User: The surface this nanobody covers, on a fungal phosphoglycerate mutase family protein, is a patch of loops and helices rich in charged and polar side chains. How does the starting design sit on it?

Target sequence: MGWFDDSSDQAQAYEEVTQRPHEAKWSHELIGGAAAYEAAKAYEDHVAQNGHPDEHAQAKEILAGAIGFFVDREVETKGLDFIDREKAKRHAQQQAEEQLNNQYGDRW

Starting nanobody: QVQLVESGGGLVQAGGSLRLSCAASGFTLSIIEMHWYRQAPGKEREWVAAIYVSSGSTHYADSVKGRFTISRDNAKNTVYLQMNSLKPEDTAVYYCNVDVGRGHIIVDDYWGQGTQVTVSA

Here is the predicted structure of the unmutated complex.
């Protein structure tokens, strides 16, 4: 079960960023939404291979790593110097953690 | 001339409320995002809250969640921070920060001069 359905803002942001970058309306919200979408997938891949983290902080760190990688890669490869990476990462982390808690909040 | 002017700060007792305002003027670009930050003496500036103009989404730091509410008034180009249940730990200079852009690009951000909030025990 996906954290973000196909009609979600995050799924649409991910599609826009990855499939139509020169039409994208670049903002911290757009990149952050796309990064949150990717981080959800990365988290579930981690769980499939390693099981759920024992601590909430470990789960947050997995999300942060995936978010950081995605944001830094997109800013660098698409030349988005005008984007504040920390604002984009913060936005992504907030959304991803909200969904982490929705999916697994009773585990901690 | 682009200006961000914070107001509404002051001295208040613990448990009290204040409403901060940040009035934006002189902008030729679209406001895309608005943030509040704060800085206590001897500490690093910390993020407090954000509002995203297109979606209307709001976000808060854990330390203020449930007590503070960010909002905006499109007609006045103003962002607000309603601060309830204030604690001495909320004492700081509060700054607004605005990201602006054209089309699909954020092109710049602006900071206000700050407004002092002091919460006495």
């Amino acid at each position: 079960m996906g954290w973000f359905d196909d009609s979600s803002d995050q799924a649409q942001a991910y599609e826009e960023v990855t499939q139509r970058p020169h039409e994208a309306k670049w903002s911290h919200e757009l990149i952050g939404g796309a990064a949150a979408y990717e981080a959800a997938k990365a988290y579930e891949d981690h769980v499939a291979q390693n099981g759920h983290p024992d601590e909430h902080a470990q789960a947050k760190e997995i999300l942060a790593g995936a978010i950081g990688f995605f944001v830094d890669r997109e800013v660098e490869t698409k030349g988005l110097d005008f984007i504040d990476r920390e604002k984009a990462k913060r936005h992504a982390q907030q959304q991803a953690e909200e969904q982490l808690n929705n999916q697994y909040g009773d585990r901690w | 001339q682009v200006q961000l002017v914070e107001s509404g700060g002051g001295l208040v007792q613990a448990g009290g409320s204040l409403r901060l305002s940040c009035a934006a003027s002189g902008f030729t670009l679209s406001i895309i995002e608005m943030h509040w930050y704060r800085q206590a003496p001897g500490k690093e500036r910390e993020w407090v809250a954000a509002i995203y103009v297109s979606s209307g989404s709001t976000h808060y730091a854990d330390s203020v969640k449930g007590r503070f509410t960010i909002s905006r008034d499109n007609a006045k180009n103003t962002v607000y921070l309603q601060m309830n249940s204030l604690k001495p730990e909320d004492t700081a200079v509060y700054y607004c920060n605005v990201d602006v852009g054209r089309g699909h690009i954020i092109v710049d951000d602006y900071w206000g001069q700050g407004t002092q909030v002091t919460v006495s025990a």

Expert: Every structure and binding outcome here comes from computer prediction, not measurement. Numbering runs sequentially along each chain, without an antibody scheme.

On one side, the binder's Glu33 and Ser55 hydrogen-bond to target His28 and Glu29, respectively. On the other, its His35, Asn97 and Asp99 gather around target Lys87, while Trp47 and His59 lie along the same helix. Its Tyr52 spans the two sides. Each swap is made in the binder's current best design, which I call the template.

User: Will Ser55His with Ile106Glu let the binder engage the target more strongly?

Expert: No, less strongly, by prediction. In the template, Ser55 in CDR2 hydrogen-bonds to target Glu29, and Ile106 in CDR3 rests against target His28. The variant has no reliable placement. Added bulk at 55 or charge at 106 could be responsible.

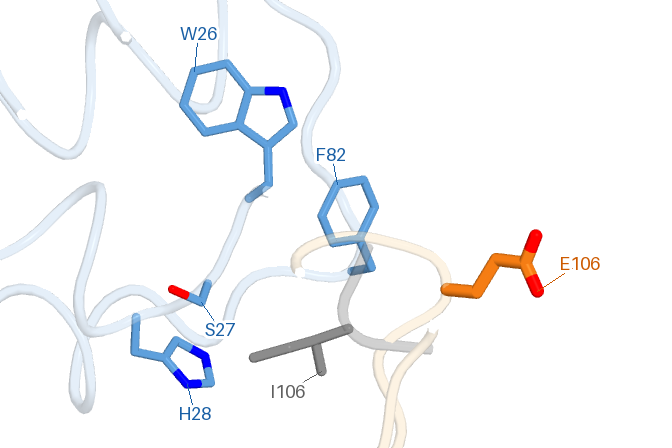
Ile106Glu overlaid on the template's pose, with the old side chain gray, the new one orange, and target Trp26, Ser27, His28 and Phe82 blue. These views use one predicted model apiece and draw its polar contacts as dashes; the description keeps to bonds found in a majority of the models.

User: How should Tyr52Ser rank against the template?

Expert: Far below it in predicted binding. This CDR2 tyrosine lies against target Glu29 and His91 and hydrogen-bonds to the latter. Serine keeps a hydroxyl but probably cannot reach across that gap, and no dependable pose emerges.

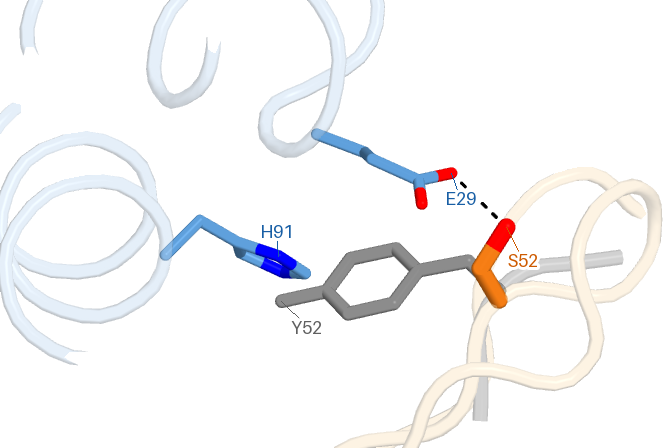
Tyr52Ser beside target Glu29 and His91.

User: Would Ile32Val with Val100Thr compromise the binder's hold?

Expert: Yes, the predicted hold weakens, and the pose becomes uncertain. Neither Ile32 in CDR1 nor Val100 in CDR3 touches the target consistently, so contacts don't explain this. They may help shape the binder's own loops.

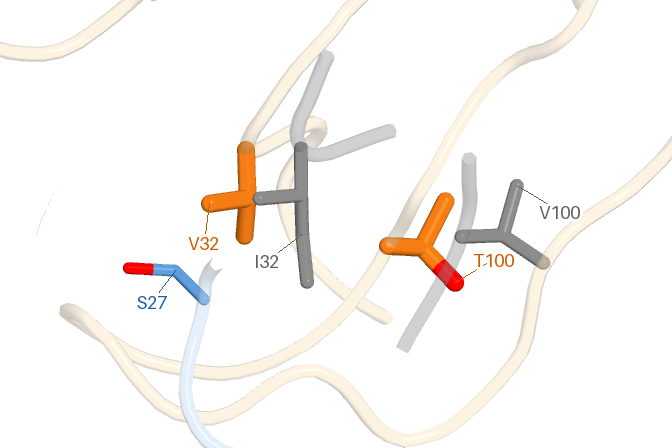
Ile32Val and Val100Thr, with target Ser27.

User: Consider Tyr52Phe. Does it raise, lower or preserve binding?

Expert: It lowers predicted binding, though less than serine does. Phenylalanine keeps the ring but lacks the hydroxyl for bonding to target His91, and its placement is unresolved. Together, the two swaps suggest that ring and hydroxyl both contribute.

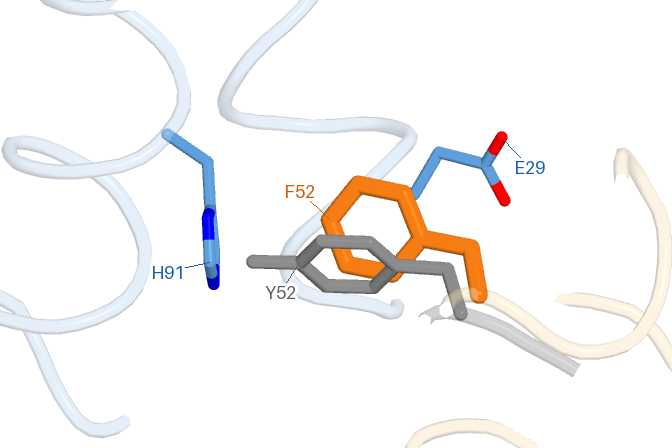
Tyr52Phe with target Glu29 and His91.

User: What would you expect from Ser55Glu?

Expert: Expect much weaker binding, with no trustworthy pose. Serine's hydrogen bond to target Glu29 gives way to a longer, negative side chain that probably repels that acid. With the earlier histidine design, this hints that the site suits a small hydrogen-bond donor.

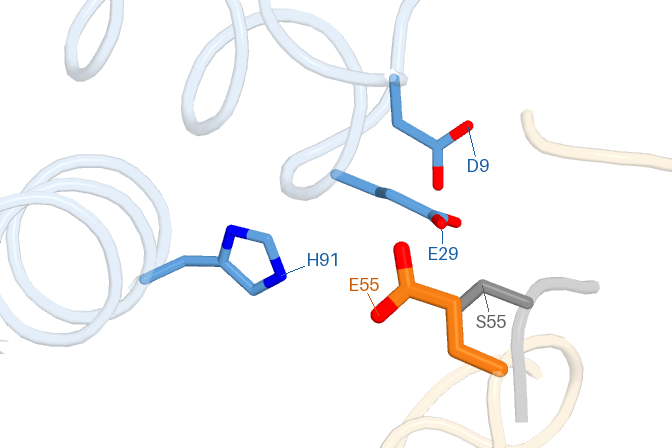
Ser55Glu near target Asp9, Glu29 and His91.

User: Will His35Tyr with Ile106Leu make the binder engage more strongly?

Expert: Yes, more strongly in the prediction, and this becomes the template. Tyr35 in CDR1 leans on target Lys87 as histidine did, perhaps giving the lysine's long chain a broader surface. Leu106 trades contact with target His28 for a backbone-to-backbone hydrogen bond with Lys25.

The binder's Glu33 gains a bond to the backbone of target Glu29, and its His59 gains bonds to target His91 and Gln94. Meanwhile, binder His104 and Ile105 leave target Lys25 and Phe82, respectively. The gain can't be assigned to either swap alone.

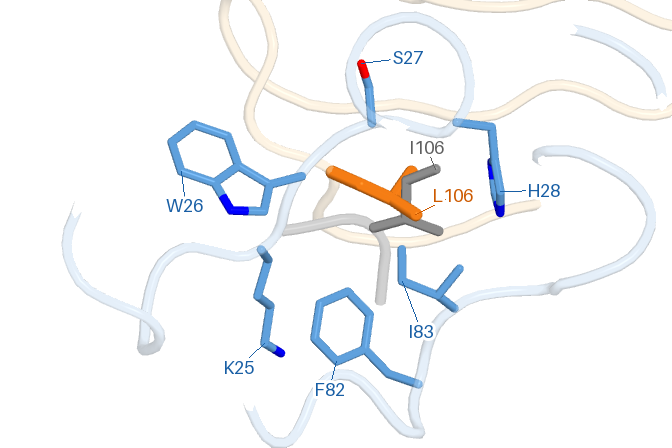
Ile106Leu among target Lys25, Trp26, His28, Phe82 and Ile83.

User: Where should Glu33Gln with Leu106Arg rank?

Expert: Far below the template in predicted binding. Glu33 in CDR1 bonds to target His28 and to the backbone of His28 and Glu29, while Leu106 bonds to the target's Lys25 backbone. The variant finds no settled pose. Losing the acid could weaken the first network, and arginine could be unwelcome near that lysine.

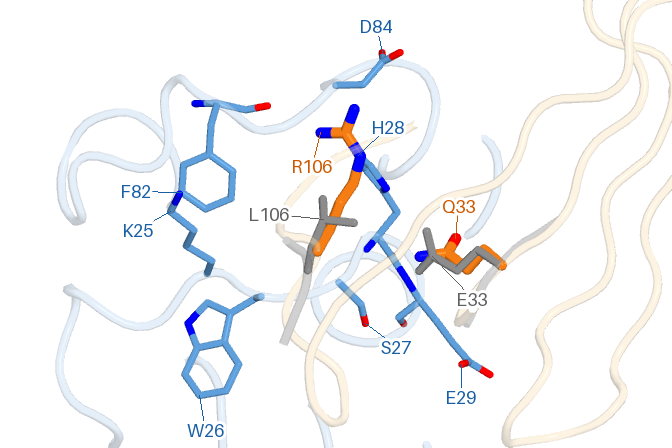
Glu33Gln and Leu106Arg on the template's pose, with target Lys25, His28, Glu29 and Asp84.

User: Would His104Gly compromise the hold?

Expert: Unlikely; the predicted hold tightens greatly, and this is the new template. His104 in CDR3 hydrogen-bonds to target Ser27 and touches Leu30, whereas glycine only grazes Lys25, Trp26 and Ser27. However, the binder's Leu106 now pairs its backbone with target Trp26 and reaches Ile83.

Glycine's small size and flexibility may let the loop settle better. That apparently outweighs the loss of hydrogen bonds from binder His59 to target His91 and Gln94, and from the binder's Tyr60 backbone to Gln94.

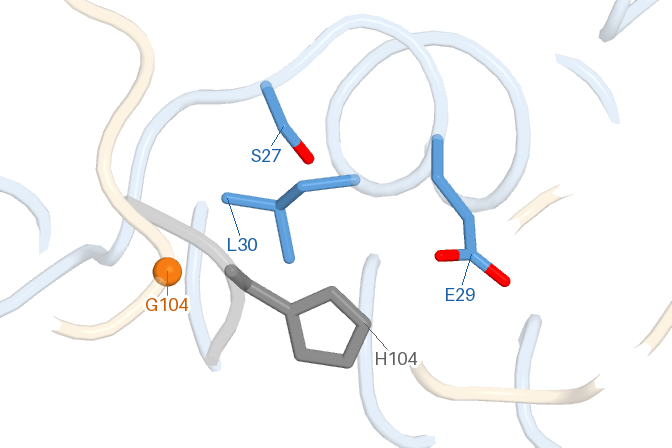
His104Gly beside target Ser27, Glu29 and Leu30.

User: Consider Ser54Asp with Leu106Ile. What happens to binding?

Expert: Predicted binding rises, so both swaps enter the template. Ser54 in CDR2 only brushes target Glu29, and aspartate has no lasting contact. Isoleucine, the original residue at 106, keeps the backbone bond to target Trp26 but lies against Ser27 and His28 instead of Phe82 and Ile83. Binder Tyr60 regains its backbone bond to target Gln94, while binder His59 loses touch with that residue. Isoleucine may suit the reshaped loop, but its effect isn't separated from the aspartate's.

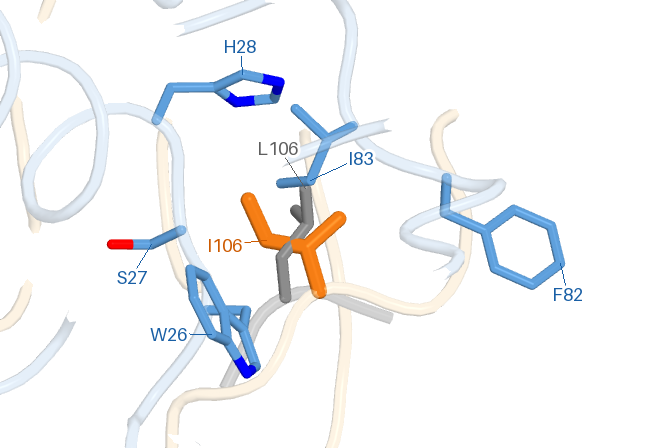
Leu106Ile with target Trp26, Ser27, His28, Phe82 and Ile83.

User: What would you expect from Gly104Asp?

Expert: Expect much weaker binding. Where glycine skims the target loop, aspartate presses against target Lys25 and forms a salt bridge, so the new contacts don't explain the drop. Since glycine also beats histidine, room or backbone freedom probably matters more here than side-chain bonds.

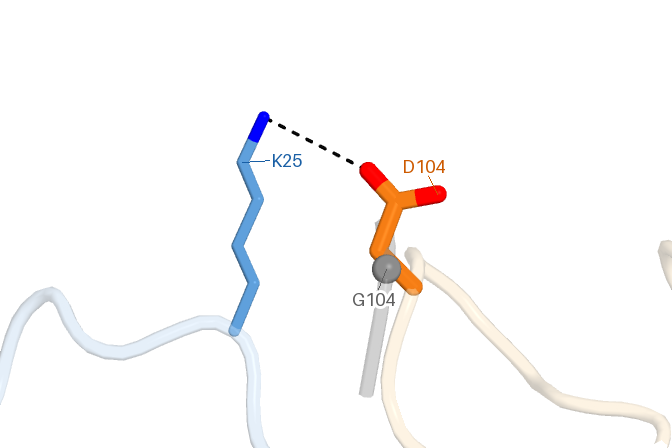
Gly104Asp next to target Lys25.

User: Will Val100Ala with Val107Leu give stronger engagement?

Expert: No, it is predicted to be far weaker. In CDR3, position 100 has no regular target contact with either residue, and 107 only grazes target Phe82 with either. The contacts offer no explanation, though valine's branched shape may help brace the loop.

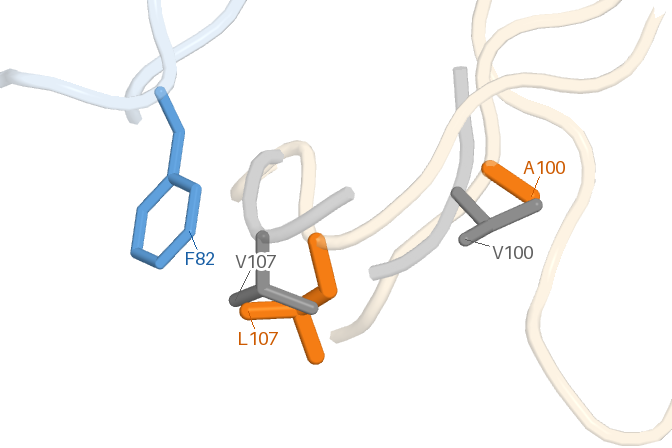
Val107Leu and Val100Ala, with target Phe82.

User: How should Asp108Gln rank against the template?

Expert: Far below it, by prediction. Neither side chain at this CDR3 position keeps contact with the target, yet the binder shifts its pose. The aspartate may support the loop's shape or the overall charge balance.

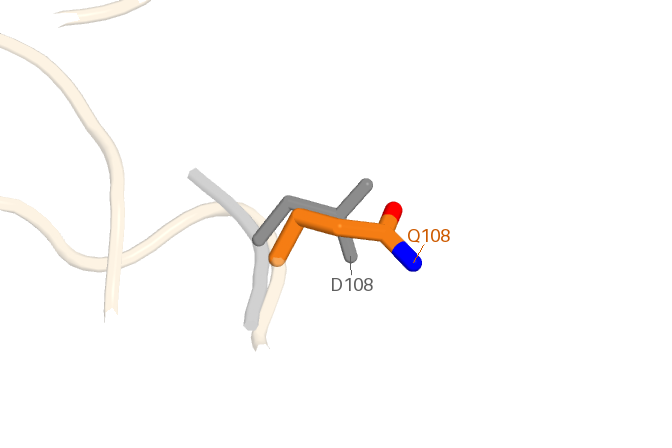
Asp108Gln, with the old binder overlaid on the new pose.

User: Would Tyr35Arg with Val107Pro compromise the hold?

Expert: Yes, severely in the prediction, leaving no credible pose. Tyr35 rests on target Lys87, so arginine would bring like charges together. Val107 just brushes target Phe82, but proline could distort the CDR3 backbone. Either might account for the loss.

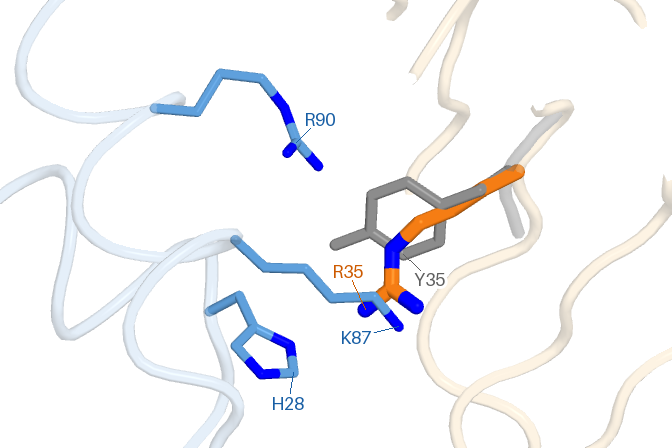
Tyr35Arg on the template's pose, near target His28, Lys87 and Arg90.

User: Consider Gly103Tyr. Does it raise, lower or preserve binding?

Expert: It roughly preserves predicted binding, and the template keeps glycine. Both residues make only glancing contact with target Lys25. This CDR3 position seems to have room for a ring but little to gain from one.

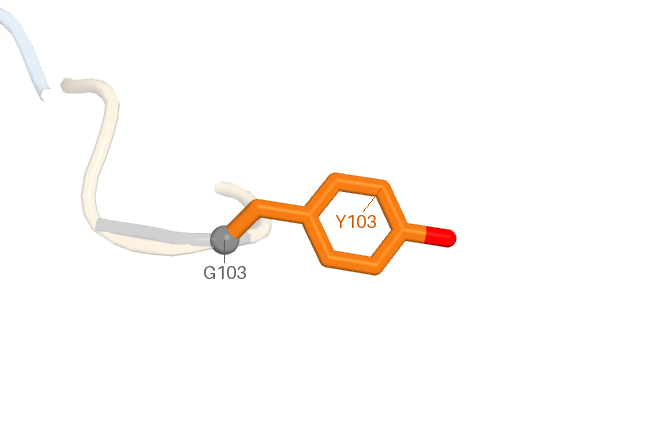
A close-up of Gly103Tyr.

User: What would you expect from Glu33Lys?

Expert: Expect far weaker binding, and no reliable pose. Glutamate can accept hydrogen bonds from the target's backbone at His28 and Glu29, and it also bonds to the His28 side chain. Lysine's amine can only donate. Together with the glutamine design, this suggests a preference for a carboxylate.

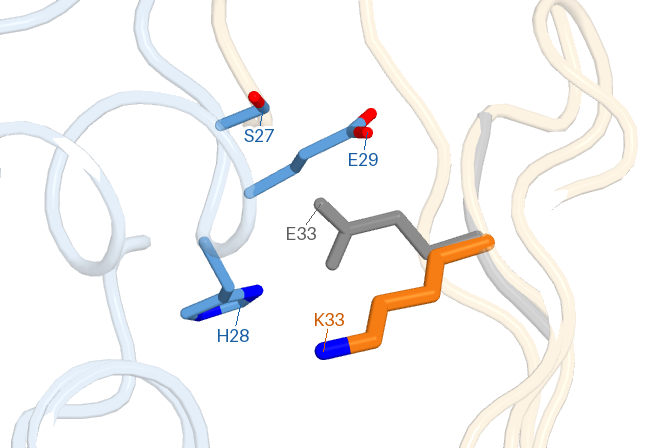
Glu33Lys on the template's pose, with target Ser27, His28 and Glu29.

User: Will Asp99Leu let the binder engage more strongly?

Expert: No, much less strongly, according to the prediction. Asp99 in CDR3 forms a salt bridge with target Lys87. Leucine is similarly shaped but uncharged, probably leaving the lysine short of a partner, and the placement becomes uncertain.

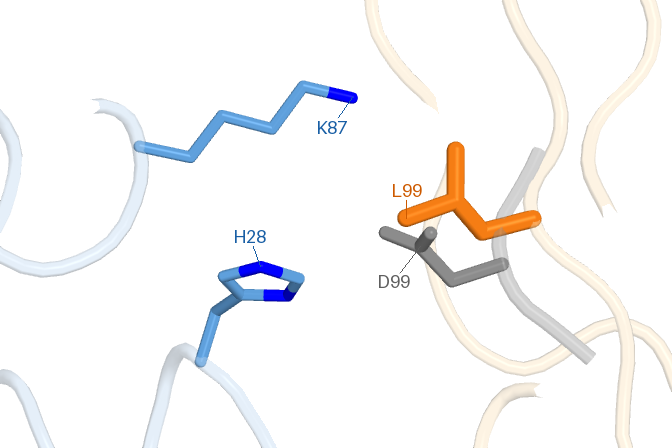
Asp99Leu with target His28 and Lys87.

User: Where should Asp99Glu with Ile106Tyr rank?

Expert: Far below the template in predicted binding. Glu99 keeps the salt bridge to target Lys87 and adds hydrogen bonds to His28 and His91, but in a different pose. Tyr106 lies against target Glu29, without isoleucine's backbone bond to Trp26 or its contact with Ser27 and His28. Either larger side chain may displace the binder, and keeping the charge pair isn't enough in this design.

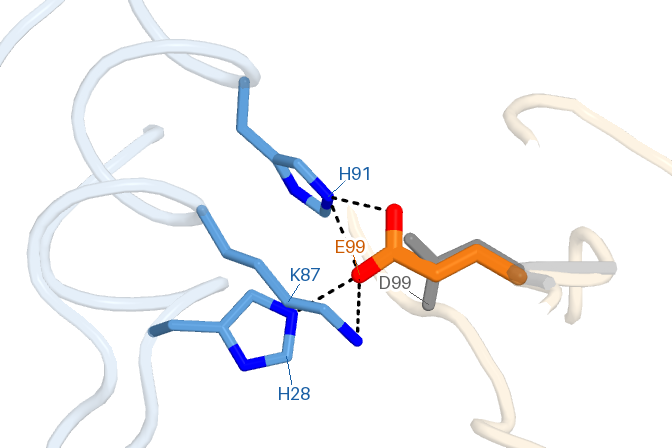
Asp99Glu with target His28, Lys87 and His91, the old binder overlaid on the new pose.

User: Would Asn97Ala compromise the hold?

Expert: Yes, the predicted hold is far weaker, with no clear placement. Asn97, at the base of CDR3, hydrogen-bonds to target Lys87, which alanine's methyl group cannot do. The lysine seems to need this neutral partner as well as the binder's Asp99.

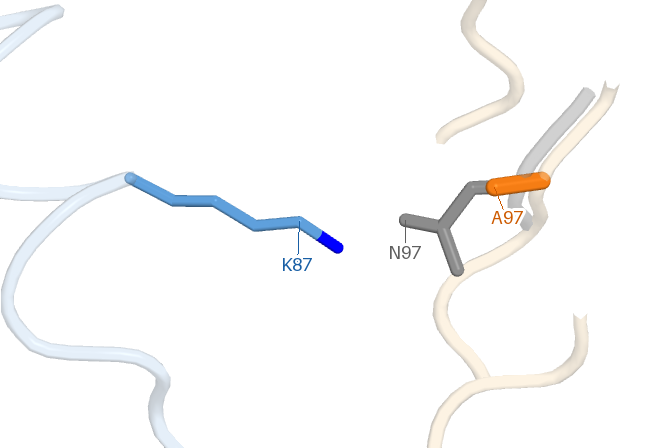
Asn97Ala on the template's pose, beside target Lys87.

User: Consider Tyr52Asp with Ile106Pro. What happens to binding?

Expert: Predicted binding falls sharply, and no convincing pose remains. Aspartate removes the ring that spans target Glu29 and His91 and would put an acid near that glutamate. Proline lacks a backbone NH and could disrupt Ile106's pairing with target Trp26. Both are plausible causes.

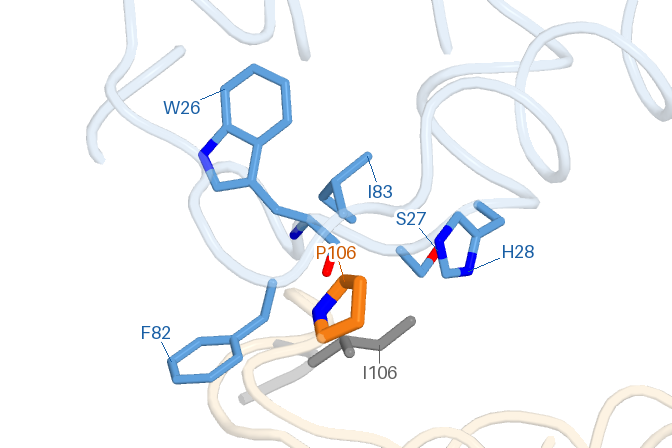
Ile106Pro on the template's pose, among target Trp26, Ser27, His28, Phe82 and Ile83.

User: Which design is best overall?

Expert: The template carrying His35Tyr, Ser54Asp and His104Gly, with position 106 back at isoleucine. Its predicted binding is far better than the starting design's, and its interface is modelled with confidence.

Final nanobody: QVQLVESGGGLVQAGGSLRLSCAASGFTLSIIEMYWYRQAPGKEREWVAAIYVDSGSTHYADSVKGRFTISRDNAKNTVYLQMNSLKPEDTAVYYCNVDVGRGGIIVDDYWGQGTQVTVSA

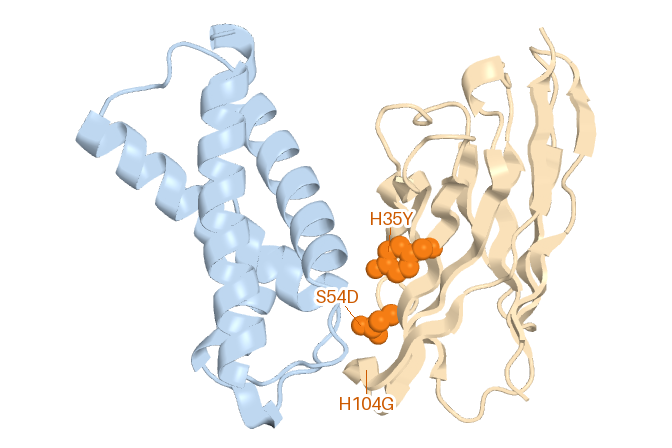
The final complex, with the target pale blue, the binder pale orange and side chains that differ from the start as orange spheres.

User: What does this target want from a binder?

Expert: Around target Lys87, the predictions favor a short acid at binder position 99, a hydrogen-bonding amide at 97 and a ring at 35. At target His28 and Glu29, they favor glutamate at 33 and a small donor at 55, with tyrosine at 52 bridging to target His91. The binder's Tyr37, Trp47, His59 and Tyr60 cover target Arg90, His91 and Gln94, though no swap tests them.

Along the target loop from Lys25 to His28, they favor glycine at binder position 104, the clearest single gain, and a branched hydrophobic residue at 106 whose backbone pairs with target Trp26. Position 103 tolerates a ring.

They argue against an acid at 55, a positive charge at 33 and any trimming of Tyr52. Designs with arginine at 35, or with charge, tyrosine or proline at 106, also fare poorly, though always alongside another swap. Binder Asp108, and probably Ile32, Val100 and Val107, are best kept despite having little or no target contact. An added salt bridge is unlikely to help if it costs the loop its fit.